The binder covered a surface of a SWIM-type domain-containing protein from Hexacorallia where hydrophobic helical patches adjoin strands and loops bearing charged and polar groups. The starting design laid two helices across this surface.

Target sequence: MALSLRHVVDQLFSEVRLAKEEHGHLTDEILSALHFVFHQPLLHALDLIDRKNITKLTTPSGRVLYQVVGSSNTLYTCLISGDYCTCPSYTFTVLVKMESLMCKHLLAVHLAEALGECKNQTITNEDFVAHMCYDSVVDNNRNDEHL

Starting binder: MSEDDLDEEEQEVAAYLERLERLIMQYELDFLKGGADTEEVFEQFDRFRLGLRDLVRSEDLSRKEKIERIIEIEEDVLEWAEEEKKEREEEENQ

A model of the two together, with the target as the first chain:
Amino acid sequence: MALSLRHVVDQLFSEVRLAKEEHGHLTDEILSALHFVFHQPLLHALDLIDRKNITKLTTPSGRVLYQVVGSSNTLYTCLISGDYCTCPSYTFTVLVKMESLMCKHLLAVHLAEALGECKNQTITNEDFVAHMCYDSVVDNNRNDEHL
Amino acid sequence: MSEDDLDEEEQEVAAYLERLERLIMQYELDFLKGGADTEEVFEQFDRFRLGLRDLVRSEDLSRKEKIERIIEIEEDVLEWAEEEKKEREEEENQ
């Protein structure tokens, strides 16, 4: 629905981009608005950005995905265009429980993109798809060893 | 939030979601391996993802209704992707 909270969120990210362009940093007003909407995920997202844990991966054809390094060095893959993240919080907390508007990884990606704070890397189409792949659920009811 | 906080119906919705996301990814891999011009294909799969997100987050649907709609989206993905594969295979054979 175009009149939804999604539209408000997109406008807020546009304001972040504008503030970066005009002031070189986020203003207190924008930080307050971000905190009102996102709460604790915002603090975690800003930490990911400060640690430079976000890489923008681009193919020669222009397809873009993002890799985020989590606190345990786990890699998560995010798509802005598909509003998607591979982390469990996206599936469980954002989609199923509806307890958060956005997981911290995807929020960090949006903010880093608006602020120009992503590391950049070009990858091949083959590598792009490999980053998109999940491990198959060949891990049946056993949970592979104690990895 | 951990998986331990989900009830059985929520776990079932999550399982259907994960299966559909894996299906989408597998098709994306297939198309990338099979052809050079995949931008339109990825745009369509992103549209499926956005629709799925809006569906699952709907407060107007029961969990059973969400599962039924996820299955419908899965069928739409299969139908679209298989037709797209067929069209590309026909172009290769000409």

All structures and binding effects here were computed, not measured, and may be mistaken. Each mutant was compared with the baseline, the best design up to that point. Substitutions always refer to the binder.

## M25A

Predicted binding was essentially unchanged by M25A, and the baseline was kept. Met25, in the first helix, had rested on the target's Tyr84 and Met132, while alanine made no lasting contact. That packing apparently contributed little.

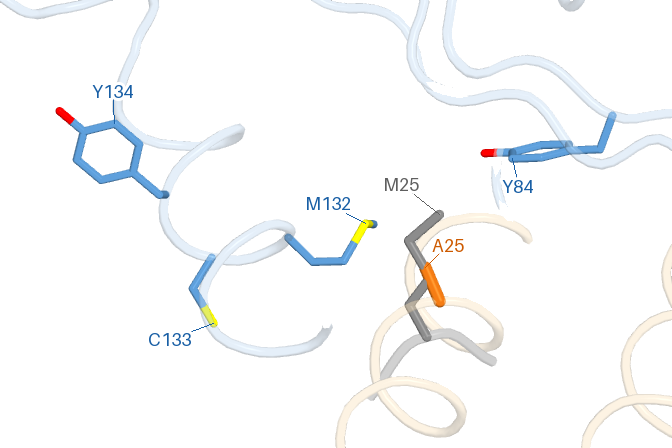
M25A near target Tyr84 and Met132, with the old side chain in gray, the new one in orange and target residues in blue. These views use one predicted model apiece and draw its polar contacts as dashes; the discussion ignores those that don't recur across predictions.

## F42H/L50M

The pair F42H/L50M ranked far worse and was dropped. In the second helix, Phe42 had lain against the target's Arg63, and Leu50 against its Gly82. The mutant could not be placed reliably on the target, and the effects of the more polar ring and the more flexible chain could not be separated.

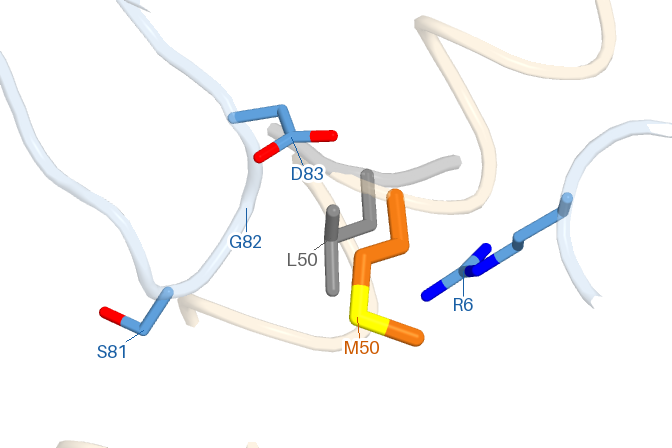
L50M near target Ser81, Gly82 and Asp83.

## F42Y/R49I

F42Y/R49I was predicted to destabilize the complex severely and was discarded. Binder Arg49 had packed on the target's Leu79 and Tyr84, despite lying near the like charge of Arg63. Isoleucine removed that charge but also shortened the side chain, while tyrosine added a hydroxyl at position 42. No dependable binding arrangement emerged to show which mattered.

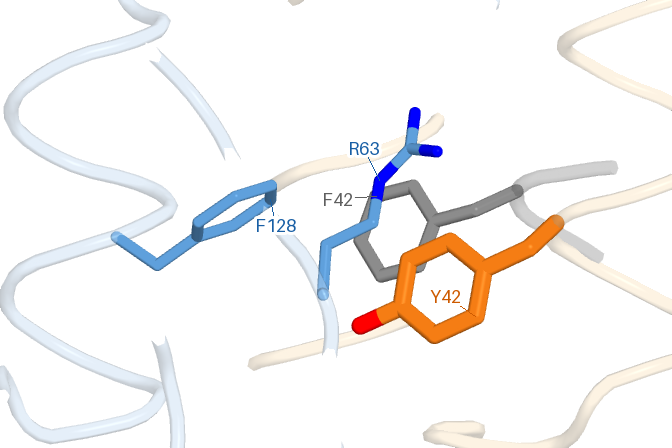
F42Y overlaid on the baseline pose, near target Arg63 and Phe128.

## L29K/F42Y

Combining L29K with F42Y was computed to be highly unfavorable, so the baseline stood. Leu29, in the first helix, had touched the target's Val129 and Cys133. A charged lysine plausibly suited that nonpolar patch poorly, but the mutant's placement was uncertain and position 42 had changed too.

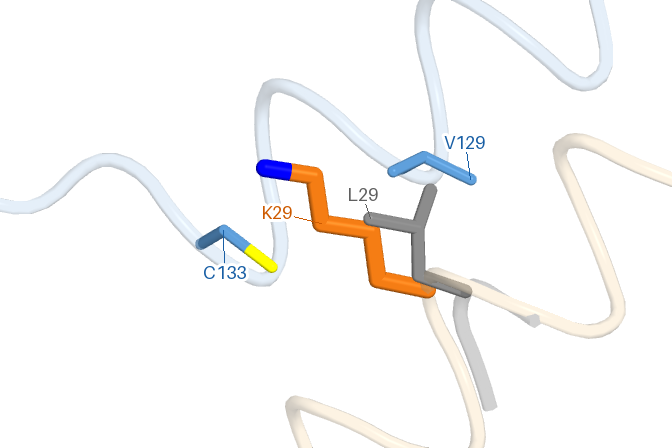
L29K near target Val129 and Cys133.

## R53E

R53E was predicted to diminish binding sharply and was rejected. Arg53, in the second helix, had formed a salt bridge with the target's Asp83 and packed on Leu95, with target Arg6 nearby. The mutant had no convincing bound structure. Facing Asp83 with another negative charge probably cost more than any attraction to Arg6 could repay.

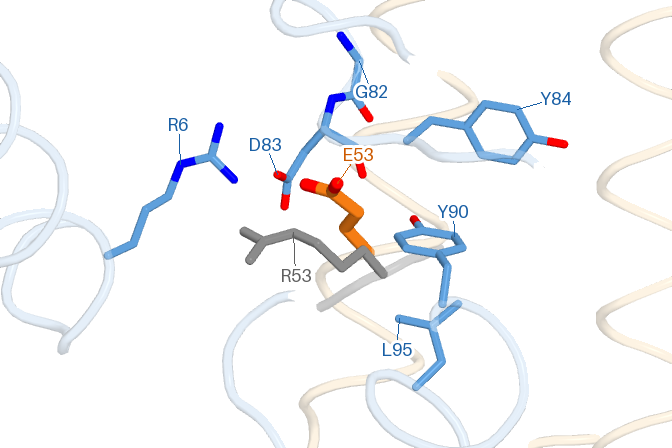
R53E overlaid on the baseline pose, near target Arg6, Asp83 and Leu95.

## R53F/R57K

With R53F/R57K, predicted binding was greatly reduced, and neither substitution was kept. Binder Arg57 had hydrogen-bonded to the target backbone at Val94 and Ser100 and lain against Leu95 and Met98. Lysine retained the charge but offered fewer hydrogen-bonding options, and phenylalanine at 53 could not form a salt bridge with Asp83. Either could have explained the failure to settle on the target.

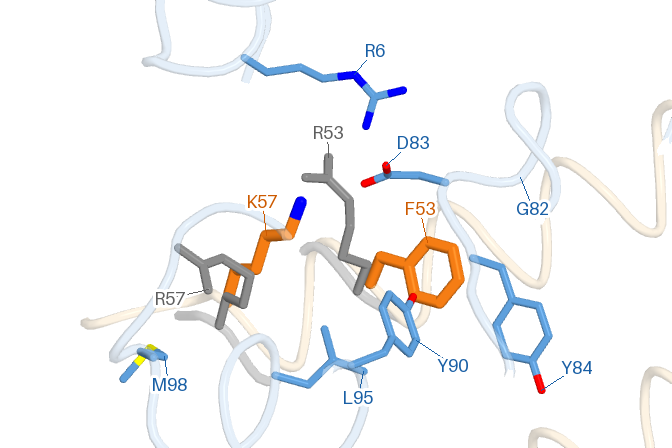
R53F/R57K overlaid on the baseline pose, near target Asp83, Leu95 and Met98.

## M1R

M1R ranked about level with the baseline and was not adopted. Met1, at the tip of the binder's opening loop, had only grazed the target's Thr93 and Glu99. Arginine found no steady partner, so little seemed to be gained or lost.

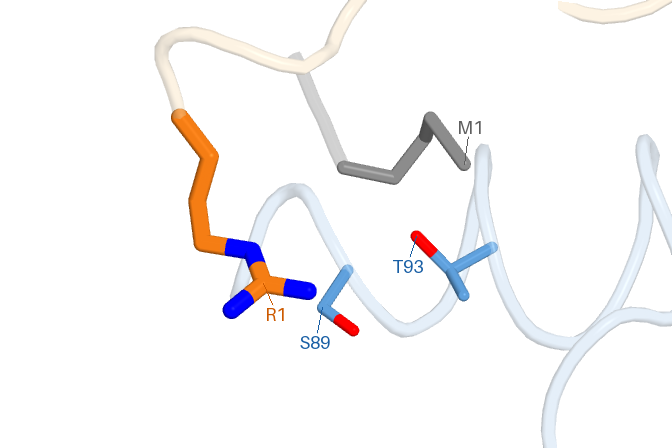
M1R near target Ser89 and Thr93, with the old binder overlaid on the new pose.

## D5E

D5E left predicted binding much as it was, and Asp5 stayed. This loop residue had brushed the target's Lys97. Glutamate carried the same charge on a longer chain but formed no persistent contact.

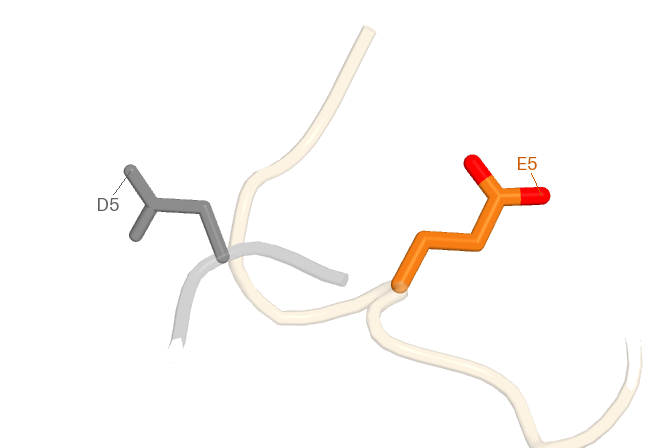
D5E, with the old binder overlaid on the new pose and no target residue close enough to draw.

## E10F

E10F was computed to be strongly unfavorable and was set aside. Glu10, early in the first helix, had packed on the target's Val96 and Lys97 and formed a salt bridge with the lysine. With phenylalanine, no trustworthy complex was obtained. Losing the charge pair, adding a bulky ring, or both were the likely causes.

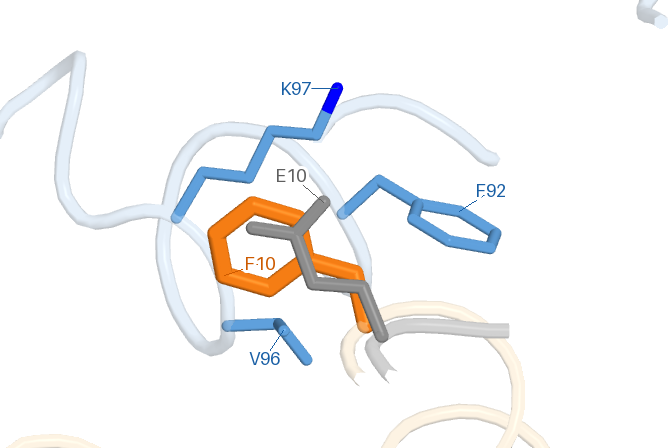
E10F near target Phe92, Val96 and Lys97.

## R22N

R22N was predicted to boost binding greatly and became the baseline. Neither arginine nor asparagine at this first-helix position touched the target consistently, so local contacts did not explain the gain.

Elsewhere, binder Leu17 now packed on the target's Thr91, Glu21 hydrogen-bonded to that threonine, and the Leu32 backbone hydrogen-bonded to target Asn125. Binder Arg57 lost its bond to the Ser100 backbone. The substitution may have acted indirectly, letting the first helix sit better.

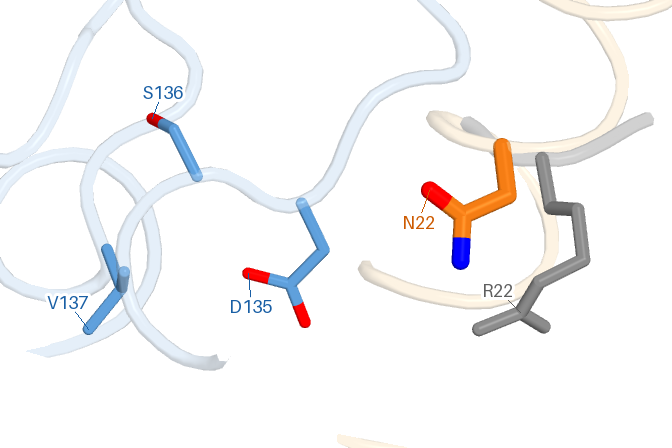
R22N near target Asp135, Ser136 and Val137.

## L50N

L50N ranked worse than the new baseline and was not retained. Like leucine, asparagine packed on the target's Gly82, and it added a hydrogen bond to the Ser81 backbone. Meanwhile, binder Phe42 lost contact with target Ser61. The new bond may not have repaid the cost of stripping water from a polar amide where leucine had fitted.

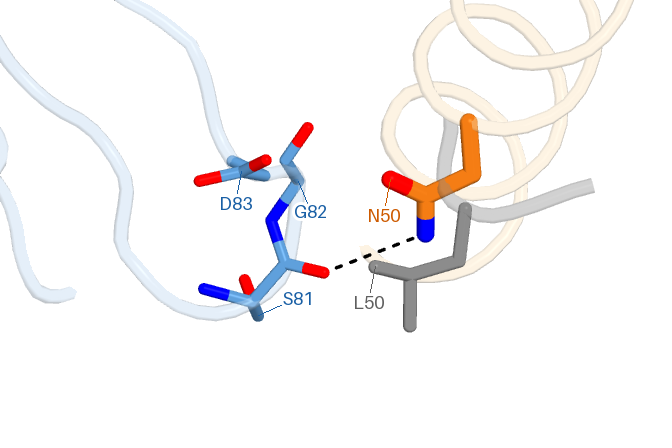
L50N near target Ser81, Gly82 and Asp83.

## E3F/F42Y

E3F/F42Y was predicted to stabilize the complex, and both substitutions joined R22N in the baseline. Glu3 had made no steady contact in the preceding baseline, whereas Phe3 packed on the target's Phe92, a natural partner for an aromatic ring. In the same binder loop, Met1 gained contact with target Phe92 and Lys97, and Leu6 with Val96.

Binder Phe42 had touched the target's Ser61 and Arg63, while Tyr42 lay on Gly62 and Arg63. Binder Asp37 stopped packing on Ser61. Neither substitution could be credited alone. Still, tyrosine was tolerated here, suggesting that R49I and L29K had caused the earlier losses, although those mutants also lacked R22N.

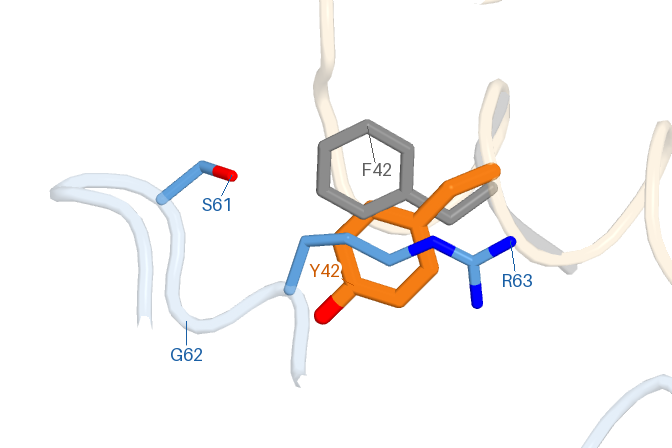
F42Y near target Ser61, Gly62 and Arg63.

## V13A

Predicted binding was much reduced by V13A, and the valine was kept. Neither side chain at this first-helix position held a contact with the target. Yet binder Leu17 and Glu21 lost their respective packing and hydrogen bond with target Thr91, and binder Glu18 left Phe92. Binder Arg53 gained hydrogen bonds to the target's Tyr90 and Asp83 backbone, which evidently did not compensate. Val13 may have helped hold the helix in position.

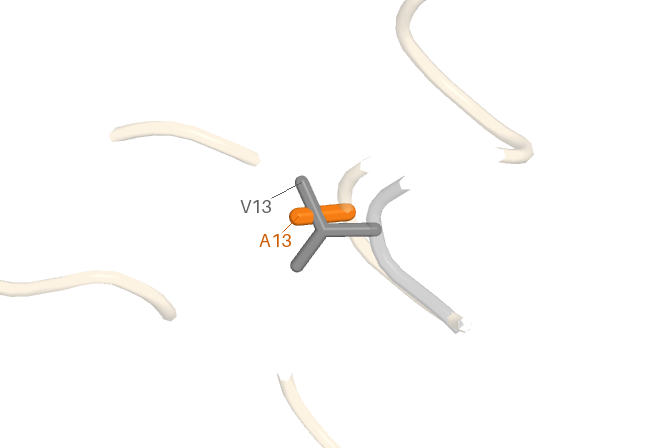
V13A, with no target residue close enough to draw.

## E18N/R53I

E18N/R53I ranked far below the baseline and was discarded. Glu18 had packed on the target's Phe92, but asparagine only skimmed Thr91 and Phe92. Ile53 still touched target Asp83 but lacked arginine's salt bridge and its contact with Leu95.

Binder Leu17 also lost target Thr91, Glu21 stopped packing on Tyr84, and Arg57 exchanged its backbone bond to Val94 for one to Leu101. The result fitted a need for arginine at 53, though E18N may have contributed.

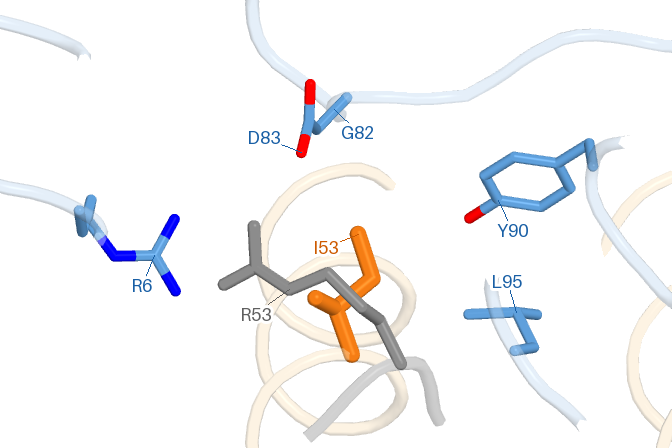
R53I near target Arg6, Asp83 and Leu95.

## E12R/A15I

E12R/A15I was predicted to diminish binding drastically and was rejected. Neither Glu12 nor Ala15 had steadily touched the target, and the mutant could not be positioned with confidence, so contacts gave no explanation. The charge reversal or the branched isoleucine might have disturbed the first helix.

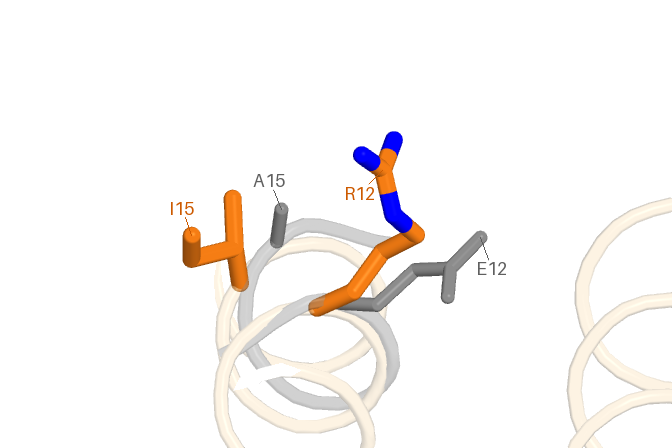
E12R/A15I overlaid on the baseline pose, with no target residue close enough to draw.

## What the predictions favored

The best design carried E3F/R22N/F42Y. It ranked far better than the start, and its interface was predicted with confidence.

Final binder: MSFDDLDEEEQEVAAYLERLENLIMQYELDFLKGGADTEEVYEQFDRFRLGLRDLVRSEDLSRKEKIERIIEIEEDVLEWAEEEKKEREEEENQ

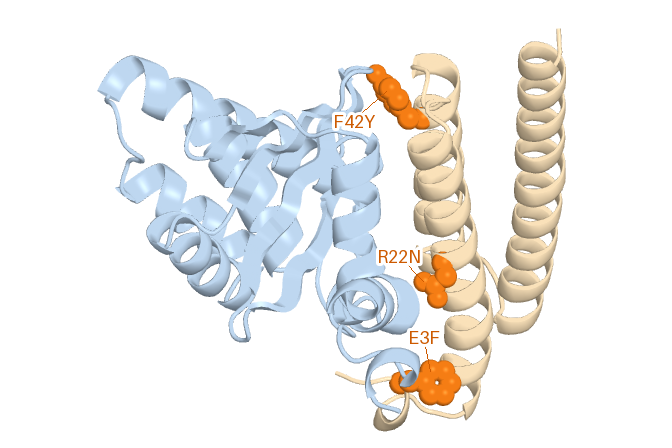
The whole final complex, with the target in pale blue, the binder in pale orange and side chains that differ from the start as orange spheres.

The predictions favored charge pairing at two sites: binder Glu10 with target Lys97, and binder Arg53 with target Asp83. Binder Arg57 bonded to the target backbone, and Asp46 paired with target Arg63, though neither was tested alone.

Around these, the favored design set Phe3 and Leu6 against the target's Phe92, Leu17 and Glu21 against Thr91, and Leu29 against Phe128, Val129 and Met132. It placed an aromatic ring at binder position 42 beside target Arg63, the long Arg49 over Leu79 and Tyr84, and nonpolar Leu50 against Gly82. Away from direct contact, Asn22 and Val13 were preferred, and both coincided with the first helix engaging Thr91.

The individual substitutions tried at positions 1, 5 and 25 made little difference. The predictions argued against removing the charge at 10, replacing arginine at 53, putting asparagine at 50 or shrinking Val13, and against assuming that a residue without target contacts could be changed freely.